The binder covered a stretch of target surface with two contrasting features: exposed hydrophobic side chains, including leucine, methionine, proline and tyrosine, and acidic residues scattered through the loops among them. That surface belonged to a ribosomal protein S18 acetylase RimI-like enzyme from Pseudoteredinibacter, and the binder was a 63-residue miniprotein with two helices. All structures here were modelled, and every effect on binding came from a computed interface score rather than a measurement.

Target sequence: MPNRKVHECHLDELNEAHWSLMLMADPDREVISNYLPDCRIFSVNTNGSPIALALLLGAESAYGKKLALSEGEAELINIAVILEQQGKGLAKQLIQHCIEVGRQDGLRSLWIGTGNSSLSQLALYQKMGFRLHHIVPDYFSEYPETIIENGIECLDMLRLQLRFECEVSDVRTEN

Starting binder: SELEELYERSLRQFRFQYRIRLRAAGAGDNSPESREKRRRIRREMAEFWAQQFLRAAAAILAR

Here is the predicted structure of the unmutated complex.
Amino acid sequence: MPNRKVHECHLDELNEAHWSLMLMADPDREVISNYLPDCRIFSVNTNGSPIALALLLGAESAYGKKLALSEGEAELINIAVILEQQGKGLAKQLIQHCIEVGRQDGLRSLWIGTGNSSLSQLALYQKMGFRLHHIVPDYFSEYPETIIENGIECLDMLRLQLRFECEVSDVRTEN
Amino acid sequence: SELEELYERSLRQFRFQYRIRLRAAGAGDNSPESREKRRRIRREMAEFWAQQFLRAAAAILAR
Repeated sequence: MPNRKVHECHLDELNEAHWSLMLMADPDREVISNYLPDCRIFSVNTNGSPIALALLLGAESAYGKKLALSEGEAELINIAVILEQQGKGLAKQLIQHCIEVGRQDGLRSLWIGTGNSSLSQLALYQKMGFRLHHIVPDYFSEYPETIIENGIECLDMLRLQLRFECEVSDVRTEN
Repeated sequence: SELEELYERSLRQFRFQYRIRLRAAGAGDNSPESREKRRRIRREMAEFWAQQFLRAAAAILAR
């Protein structure tokens, strides 16, 4: 299917399908509304409808400064794939696109977070060049129900970072 | 089955996101206010994730 290209969306293109995707990754519409205007928005579409979405938040934005992102950094703050299309490489495709955009834009680093029990996400991000940076202990631990994933209790937020080591002018020779 | 796997994935994602939402809302203690907030949040999110599951299930069955 040759129509699986990554599309960069303008804010006024977003409809309820886009919002449903964003809400899968972040369940608070008000929180999303606070950072969404500061993000670059990338989707993968089928038949004119998004099936996967990623939001890339820059450090120079108002919300990026609130998160204490340093100059030249960005964060993949929201990534989601509709349920029936999960496990088919769409998240990888969007993350790879954001890496290429960040490299071309001269970013110093890119951030992503995941839970300590989310082993497939942790494996994917490391295979893509992200490295474990630090842990936010007990991020998930203070609520009545225990989440066990892969036989592991979900407790901590893991923060991963990809550093762009090359100067922007030399990146294009790789592809 | 594919539908059983879909249901399990949707349920895991619901439970994971529910905790994030509770943390953001400060609704983790046992006060009457927090218990009411948790009930409201759970209802809203359960409805959302049920809709995601039903759409995905319909798409699978239409194949």

In the starting model, the binder's first helix ran from the target's Leu83 and Gln86, past the loop containing Pro27, to the segment from Tyr139 to Cys154. The second helix lay against the target's Ser20, Leu23 and Met24 and reached Leu83 and Glu84. Each variant made two replacements in the reference, meaning the best design up to that point. Replacements always refer to binder residues.

## Variant 1: Positions 42 and 48

Arg42→Ser/Phe48→Leu ranked far worse than the starting design. On the second helix, Arg42 had formed a salt bridge with the target's Glu145, while Phe48 had rested against its Ser20, Leu23 and Met24. Serine cannot supply that charge and leucine offers less surface than a phenyl ring, so either loss could have mattered. The variant could not be placed reliably on the target.

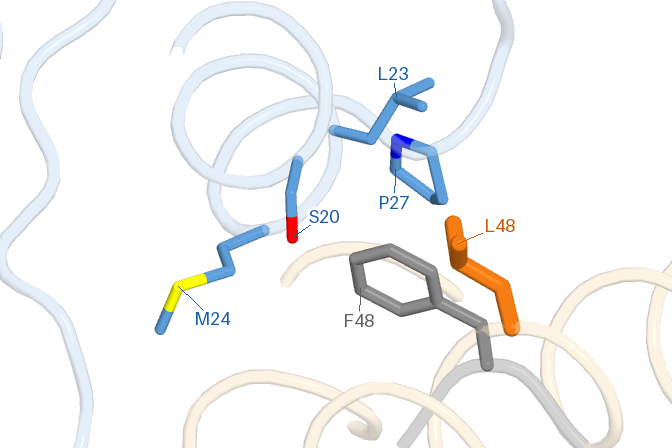
Phe48→Leu near target Ser20, Leu23, Met24 and Pro27, with the old side chain in gray, the new one in orange and target residues in blue. Dashes in these pictures mark polar contacts in a single prediction; the text goes by what most predictions agree on, which may be fewer bonds.

## Variant 2: Positions 45 and 53

Met45→Ile/Phe53→Ile was predicted to weaken binding. Both sites lay on the second helix, where Met45 had leaned on the target's Pro27 and Phe53 had only grazed its Leu83. A shorter, branched isoleucine may not have reached the proline as methionine did, but the new binding geometry was too uncertain to tell.

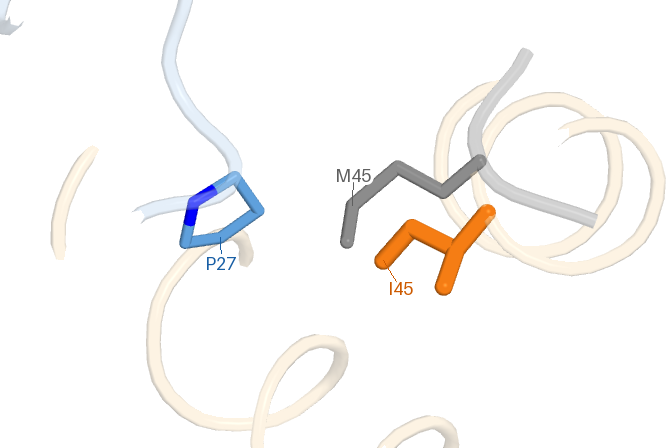
Met45→Ile beside target Pro27.

## Variant 3: Positions 19 and 21

Arg19→Gln/Arg21→Glu was inferior by the score. On the first helix, Arg19 had stretched along the target's Tyr143, Glu145, Thr146 and Ile147, and Arg21 had covered its Pro27 and Asp28. No dependable arrangement emerged for the variant. Removing two positive charges and adding a negative one near an aspartate was plausibly a poor match for these acidic loops.

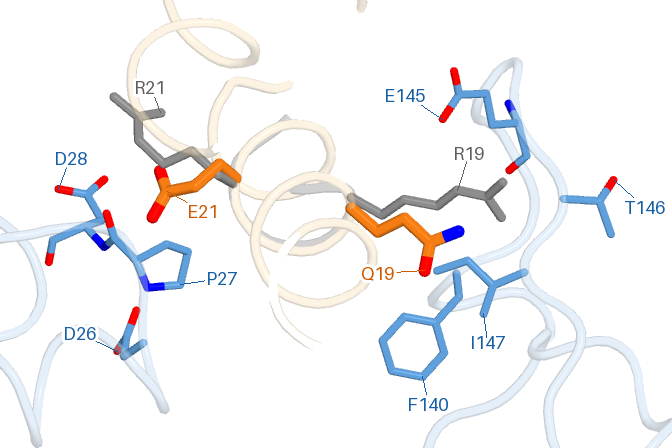
Arg19→Gln/Arg21→Glu laid onto the reference pose, with target Asp26, Pro27, Asp28, Glu145 and Ile147.

## Variant 4: Positions 19 and 22

Arg19→Lys/Leu22→Lys was predicted to be strongly deleterious. Lysine preserved the charge at position 19, but not the guanidinium group of the arginine that had hydrogen-bonded to the backbone of target Glu145. At position 22, it put a charge where leucine had made a hydrophobic contact with target Tyr143. The complex was poorly defined, leaving both explanations open.

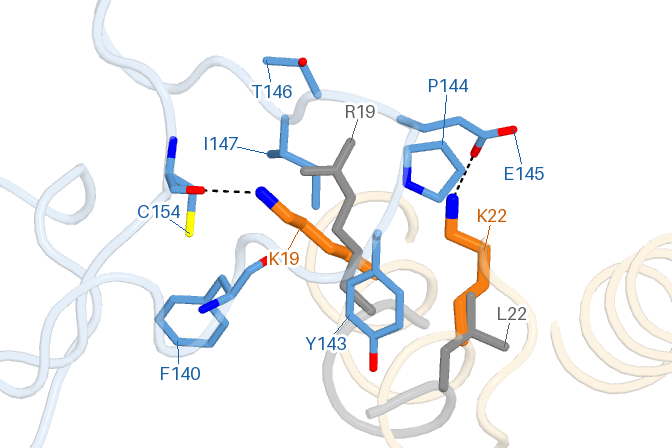
Arg19→Lys/Leu22→Lys beside target Phe140, Cys154 and the loop from Tyr143 to Ile147.

## Variant 5: Positions 21 and 56

Arg21→Gln/Ala56→Val was expected to hurt considerably. Glutamine removed the positive charge next to the target's Asp28, and valine added bulk on the second helix where a small alanine had fitted against its Leu83 and Glu84. Lost attraction and crowding were both possible, though the model gave no trustworthy placement in which to check them.

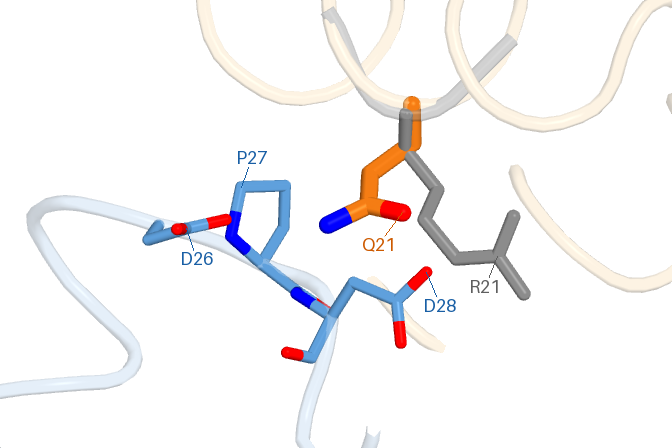
Arg21→Gln superimposed on the reference pose, near target Asp26, Pro27 and Asp28.

## Variant 6: Positions 10 and 15

With Ser10→Val/Arg15→Trp, the design ranked worse. Locally, both first-helix replacements looked reasonable: valine kept the contact with target Leu83, and tryptophan settled against target Ile147, which arginine had hardly reached. Elsewhere, however, the binder's Gln13 and Arg23 lost hydrogen bonds to target Gln86 and Tyr143, respectively, and its Arg19 traded packing on target Glu145 for contact with Cys154. The added hydrophobic contact may not have paid for that rearrangement.

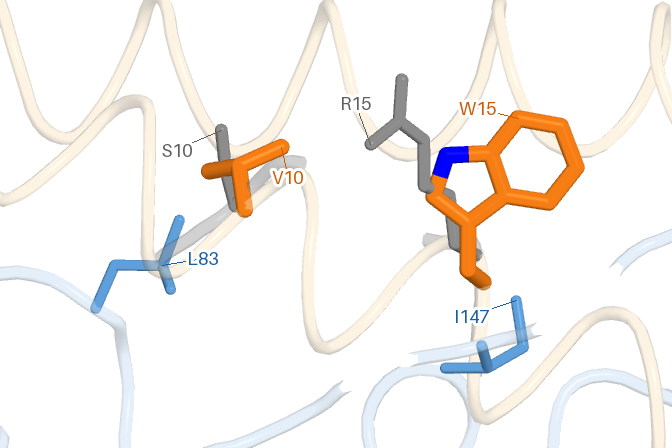
Ser10→Val/Arg15→Trp with target Leu83 and Ile147.

## Variant 7: Positions 6 and 21

Leu6→Trp/Arg21→Asn ranked much worse, so the starting design remained the reference. Leu6, early in the first helix, had met the target's Leu83, and tryptophan may have been too large there. Asparagine, meanwhile, lacked the length and charge that Arg21 had offered target Pro27 and Asp28. The new contacts could not be assigned with confidence.

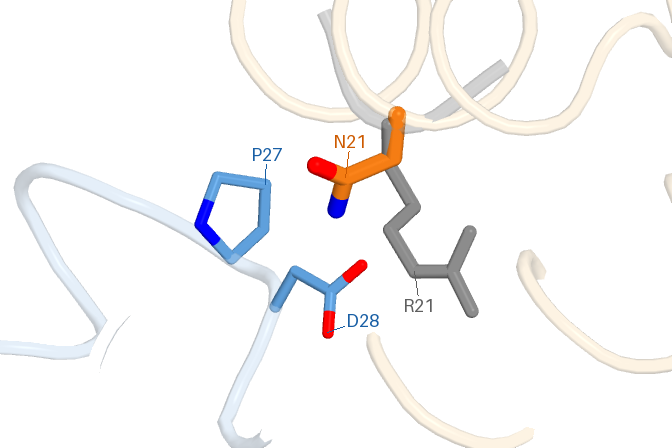
Arg21→Asn overlaid on the reference pose, next to target Pro27 and Asp28.

## Variant 8: Positions 15 and 24

Arg15→Lys/Ala24→Arg was predicted to strengthen binding and became the reference. Ala24, near the end of the first helix, had made no consistent contact. Arginine reached from there to form a salt bridge with the target's Asp26 and lie against its Val31. Lys15 also engaged target Ile147 more fully than arginine had, although the binder's Arg19 stopped packing against target Glu145. The new charge pair was an appealing explanation, but its effect was not separated from that of Lys15.

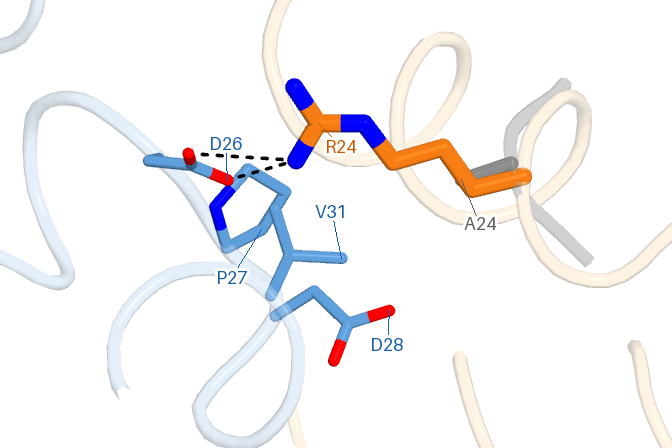
Ala24→Arg with target Asp26, Pro27, Asp28 and Val31.

## Variant 9: Positions 13 and 21

Gln13→Thr/Arg21→Phe was far inferior to the new reference by the score. Threonine lost the hydrogen bond from position 13 to target Gln86 and merely brushed target Met24. Arg21 had lain across target Pro27 and, in this reference, formed a salt bridge with Asp28, whereas phenylalanine scarcely met either. The binder's Gln17 also lost its packing against target Met24 and Ala25. Neither new side chain seemed able to replace the reach and polar contacts of the old.

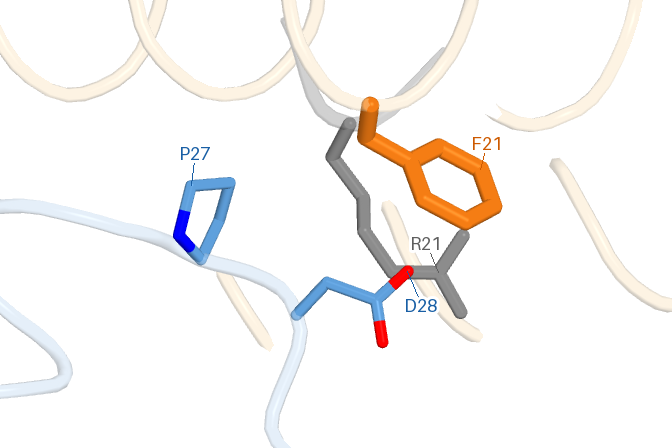
Arg21→Phe beside target Pro27 and Asp28.

## Variant 10: Positions 13 and 17

Gln13→Leu/Gln17→Met was predicted to be roughly neutral and was not carried forward. Leu13 gave up the hydrogen bond to target Gln86. Met17 still sat against target Met24, Ala25 and Pro27, but without glutamine's hydrogen bonds to the target backbone. Hydrophobic burial may have compensated, or those bonds may have contributed little, since polar groups must shed water before they can pair.

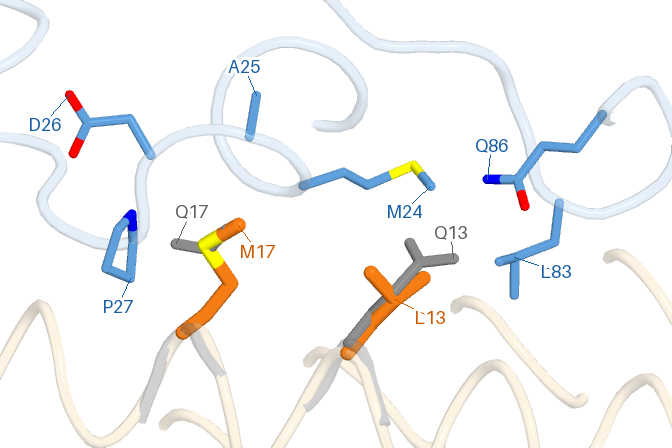
Gln13→Leu/Gln17→Met with target Met24, Ala25, Pro27, Leu83 and Gln86.

## Variant 11: Positions 17 and 19

Gln17→Asn/Arg19→Asn ranked better, and both replacements were kept. Asn17 retained a hydrogen bond to the backbone of target Met24 and contact with Pro27. Asn19 likewise held on to the backbone of target Glu145 and to Tyr143, while letting go of Phe140 and Ile147. Nearby, the binder's Tyr18 gained contact with target Glu145, and its Ile20 lost target Phe140. Shorter side chains may have secured the backbone bonds at a lower cost in flexibility, although the contacts alone did not explain the gain.

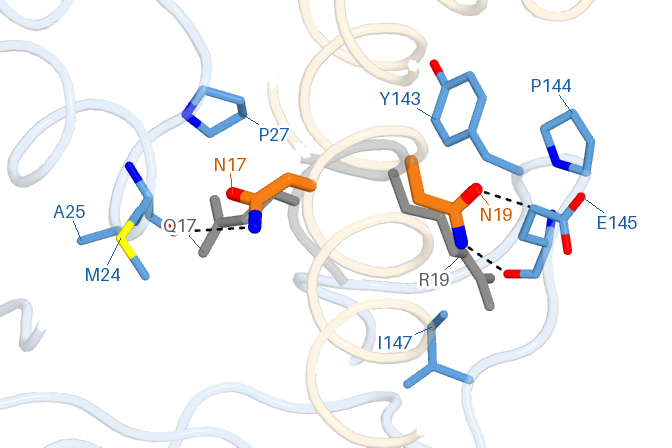
Gln17→Asn/Arg19→Asn among target Met24, Ala25, Pro27, Tyr143, Glu145 and Ile147.

## Variant 12: Positions 10 and 21

A large loss of binding strength was predicted for Ser10→Leu/Arg21→His. Leucine made fuller contact with target Leu83, and histidine still lay against target Pro27 and Asp28. However, the binder's Arg55 lost a salt bridge to target Glu84, and its Arg23 lost packing against target Tyr143. Those indirect changes may have mattered, as may putting a mostly uncharged histidine beside an acidic loop in place of arginine.

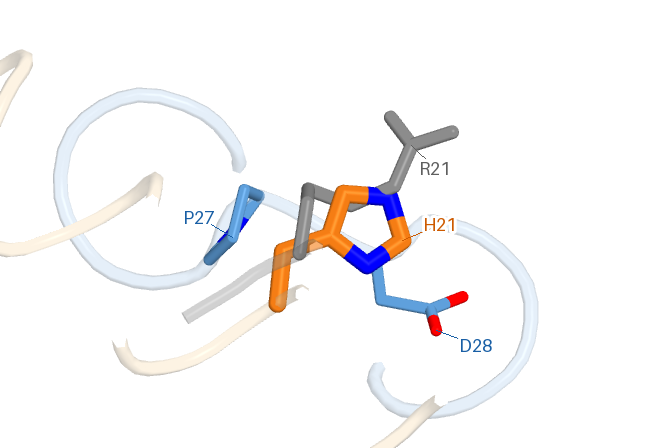
Arg21→His next to target Pro27 and Asp28.

## Variant 13: Positions 20 and 22

Ile20→Met/Leu22→Val was superior by the score and took over as the reference. On the first helix, methionine extended position 20's contact from target Pro27 to include Asp26. Valine kept target Pro144 but left Tyr143, and the binder's Tyr18 now met Pro144 as well. A flexible side chain on one side of the helix and a compact one on the other may have fitted better between the two target loops.

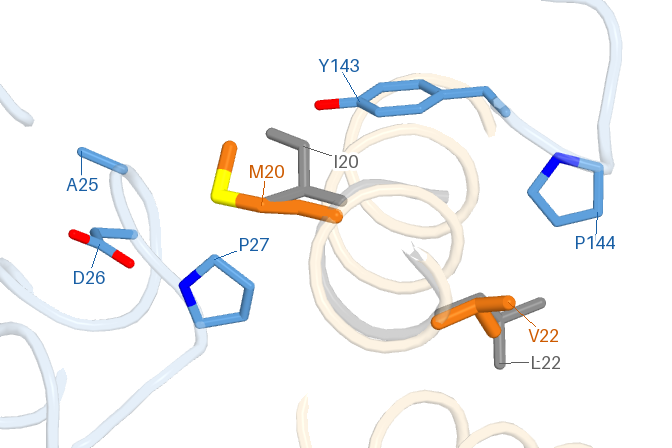
Ile20→Met/Leu22→Val with target Ala25, Asp26, Pro27, Tyr143 and Pro144.

## Variant 14: Positions 10 and 12

Ser10→Thr/Arg12→Val was expected to help, and the pair joined the reference. Threonine, like serine, only skimmed target Leu83. Valine stayed against target Glu149 but dropped arginine's contact with Ile147, while on the second helix the binder's Gln52 gained a hydrogen bond to target Ser20. The local contacts offered no clear reason for the improvement, though the distant bond suggested a small shift in how the binder sat.

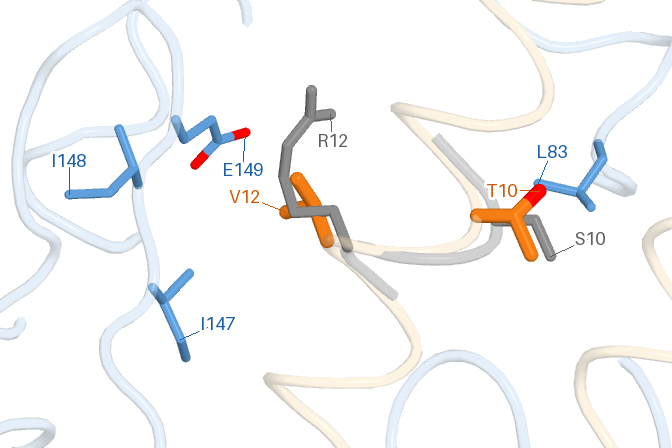
Ser10→Thr/Arg12→Val near target Leu83, Ile147, Ile148 and Glu149.

## Variant 15: Positions 23 and 53

Arg23→His/Phe53→Ile was predicted to be deleterious. Arg23 had nestled against the target's Tyr139 and Tyr143, hydrogen-bonding to both, in the first case through the backbone. Histidine kept only the packing with Tyr143. Position 53 remained marginal to target Leu83, but the binder's Met45 and Gln52 lost their contacts with target Pro27 and Ser20. Losing arginine's network was a likely cost, yet Phe53→Ile had also appeared in variant 2 and may have unsettled the second helix.

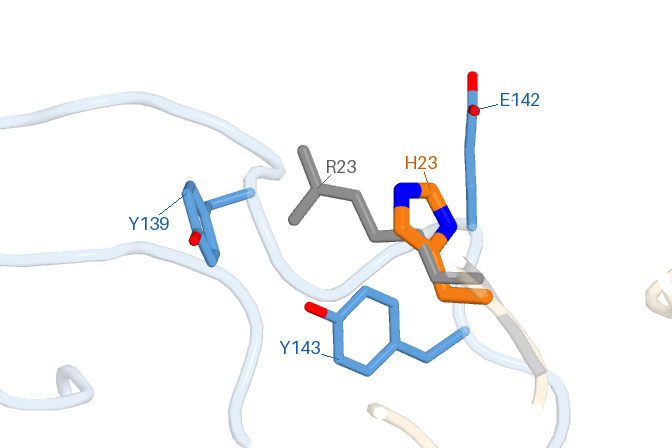
Arg23→His beside target Tyr139, Glu142 and Tyr143.

## Variant 16: Positions 17 and 42

Asn17→His/Arg42→Leu ranked far worse than the reference. Histidine preserved the hydrogen bond to the backbone of target Met24 but not the one Asn17 had also been making to Leu23. Leu42 lost the salt bridge to target Glu145 and found no lasting contact instead. The binder's Met20, Arg21 and Arg23 each shed some packing too. Together with variant 1, this pointed to a useful role for Arg42, though neither variant changed it alone.

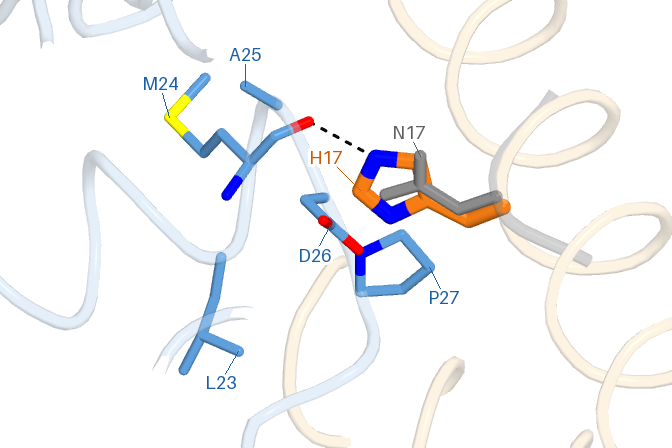
Asn17→His along the target segment from Leu23 to Pro27.

## Variant 17: Positions 6 and 21

Leu6→Glu/Arg21→Asp was predicted to weaken binding sharply. One carboxylate replaced the leucine that had met target Leu83, and another replaced the arginine beside target Asp28. The variant had no well-defined position on the target, but a lost hydrophobic contact and repulsion between like charges were both reasonable suspects.

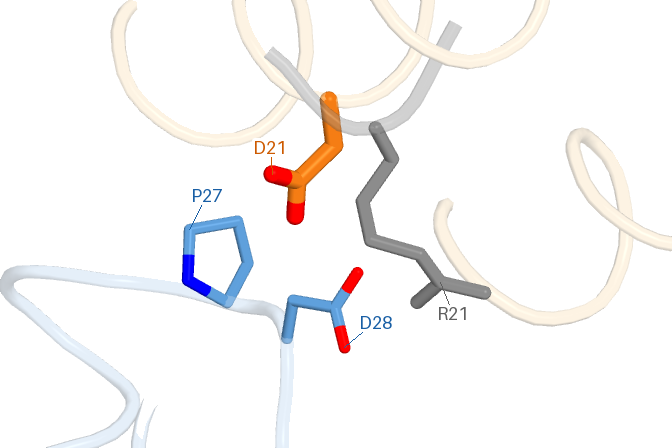
Arg21→Asp mapped onto the reference pose, with target Pro27 and Asp28.

## Variant 18: Positions 18 and 56

By the score, Tyr18→Trp/Ala56→Lys was markedly inferior. Tyr18 had rested on the target's Pro144 and Glu145, and Ala56 on its Leu83 and Glu84. Although lysine might seem a natural partner for that last glutamate, either larger side chain could have crowded a close fit. The predicted complex was too uncertain to confirm this.

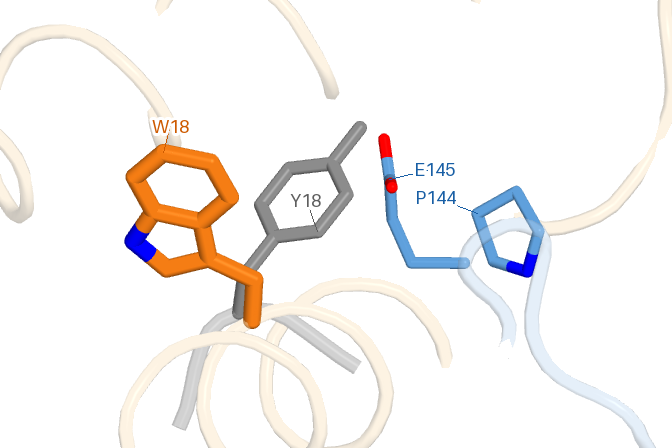
Tyr18→Trp laid onto the reference pose, near target Pro144 and Glu145.

## Variant 19: Positions 15 and 18

Lys15→Tyr/Tyr18→Leu was expected to hurt substantially and was set aside. Tyr15 kept target Ile147 and added Glu145, but Leu18 made no stable contact where tyrosine had covered target Pro144 and Glu145. The binder's Arg24 and Arg55 also lost packing against target Asp28 and Ile82, respectively. An aromatic ring at position 15 apparently could not make up for losing the ring at 18 along with lysine's charge.

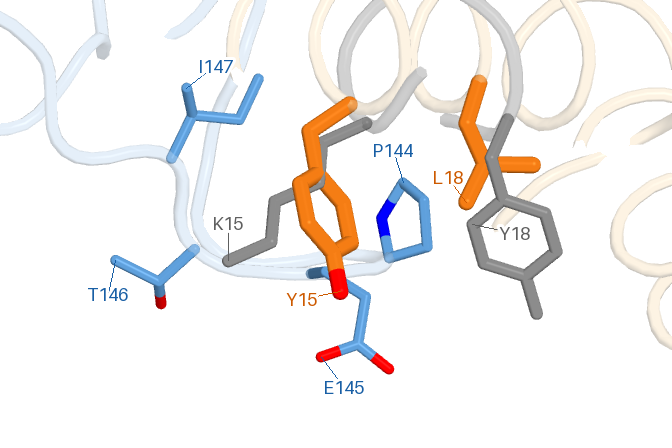
Lys15→Tyr/Tyr18→Leu beside the target loop from Pro144 to Ile147.

## The design and its target

The best design overall was variant 14, which ranked far better than the start. It carried Ser10→Thr/Arg12→Val/Arg15→Lys/Gln17→Asn/Arg19→Asn/Ile20→Met/Leu22→Val/Ala24→Arg, all on the first helix, and its interface was predicted with confidence.

Final binder: SELEELYERTLVQFKFNYNMRVRRAGAGDNSPESREKRRRIRREMAEFWAQQFLRAAAAILAR

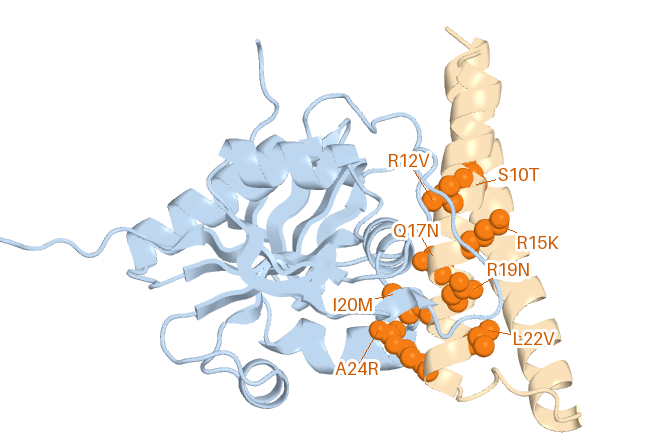
The whole final complex, with the target in pale blue, the binder in pale orange and side chains that differ from the start as orange spheres.

The predictions favored long, positively charged side chains facing the target's acidic loops: binder Arg21 by target Pro27 and Asp28, Arg24 paired with target Asp26, and Arg42 with target Glu145. Arginine also suited position 23, against the target's two tyrosines. Placement seemed to count for more than total charge, since better variants gave up arginines at positions 12 and 19. At 17 and 19, the preferred pair was two short asparagines hydrogen-bonded to the target backbone.

Around these polar contacts, the favored design had closely fitted hydrophobic ones. Its Met20 and Met45 met target Pro27, Tyr18 and Val22 met target Pro144, and Leu6 and Ala56 met target Leu83. The binder's aromatic Phe48 and Trp49 covered target Met24, and its Phe16 lay against target Phe140, Ile147 and Cys154, although Phe16 and Trp49 were never varied.

Because replacements always came in pairs, these preferences remained inferences. The most consistent warning was against replacing Arg21, as every variant that did so ranked worse, whether the substitute was acidic, polar or aromatic. The predictions also disfavored variants that removed Arg42, exchanged Tyr18, enlarged Ala56 or put isoleucine in place of Phe53, and no variant that introduced a new aromatic ring improved on its reference.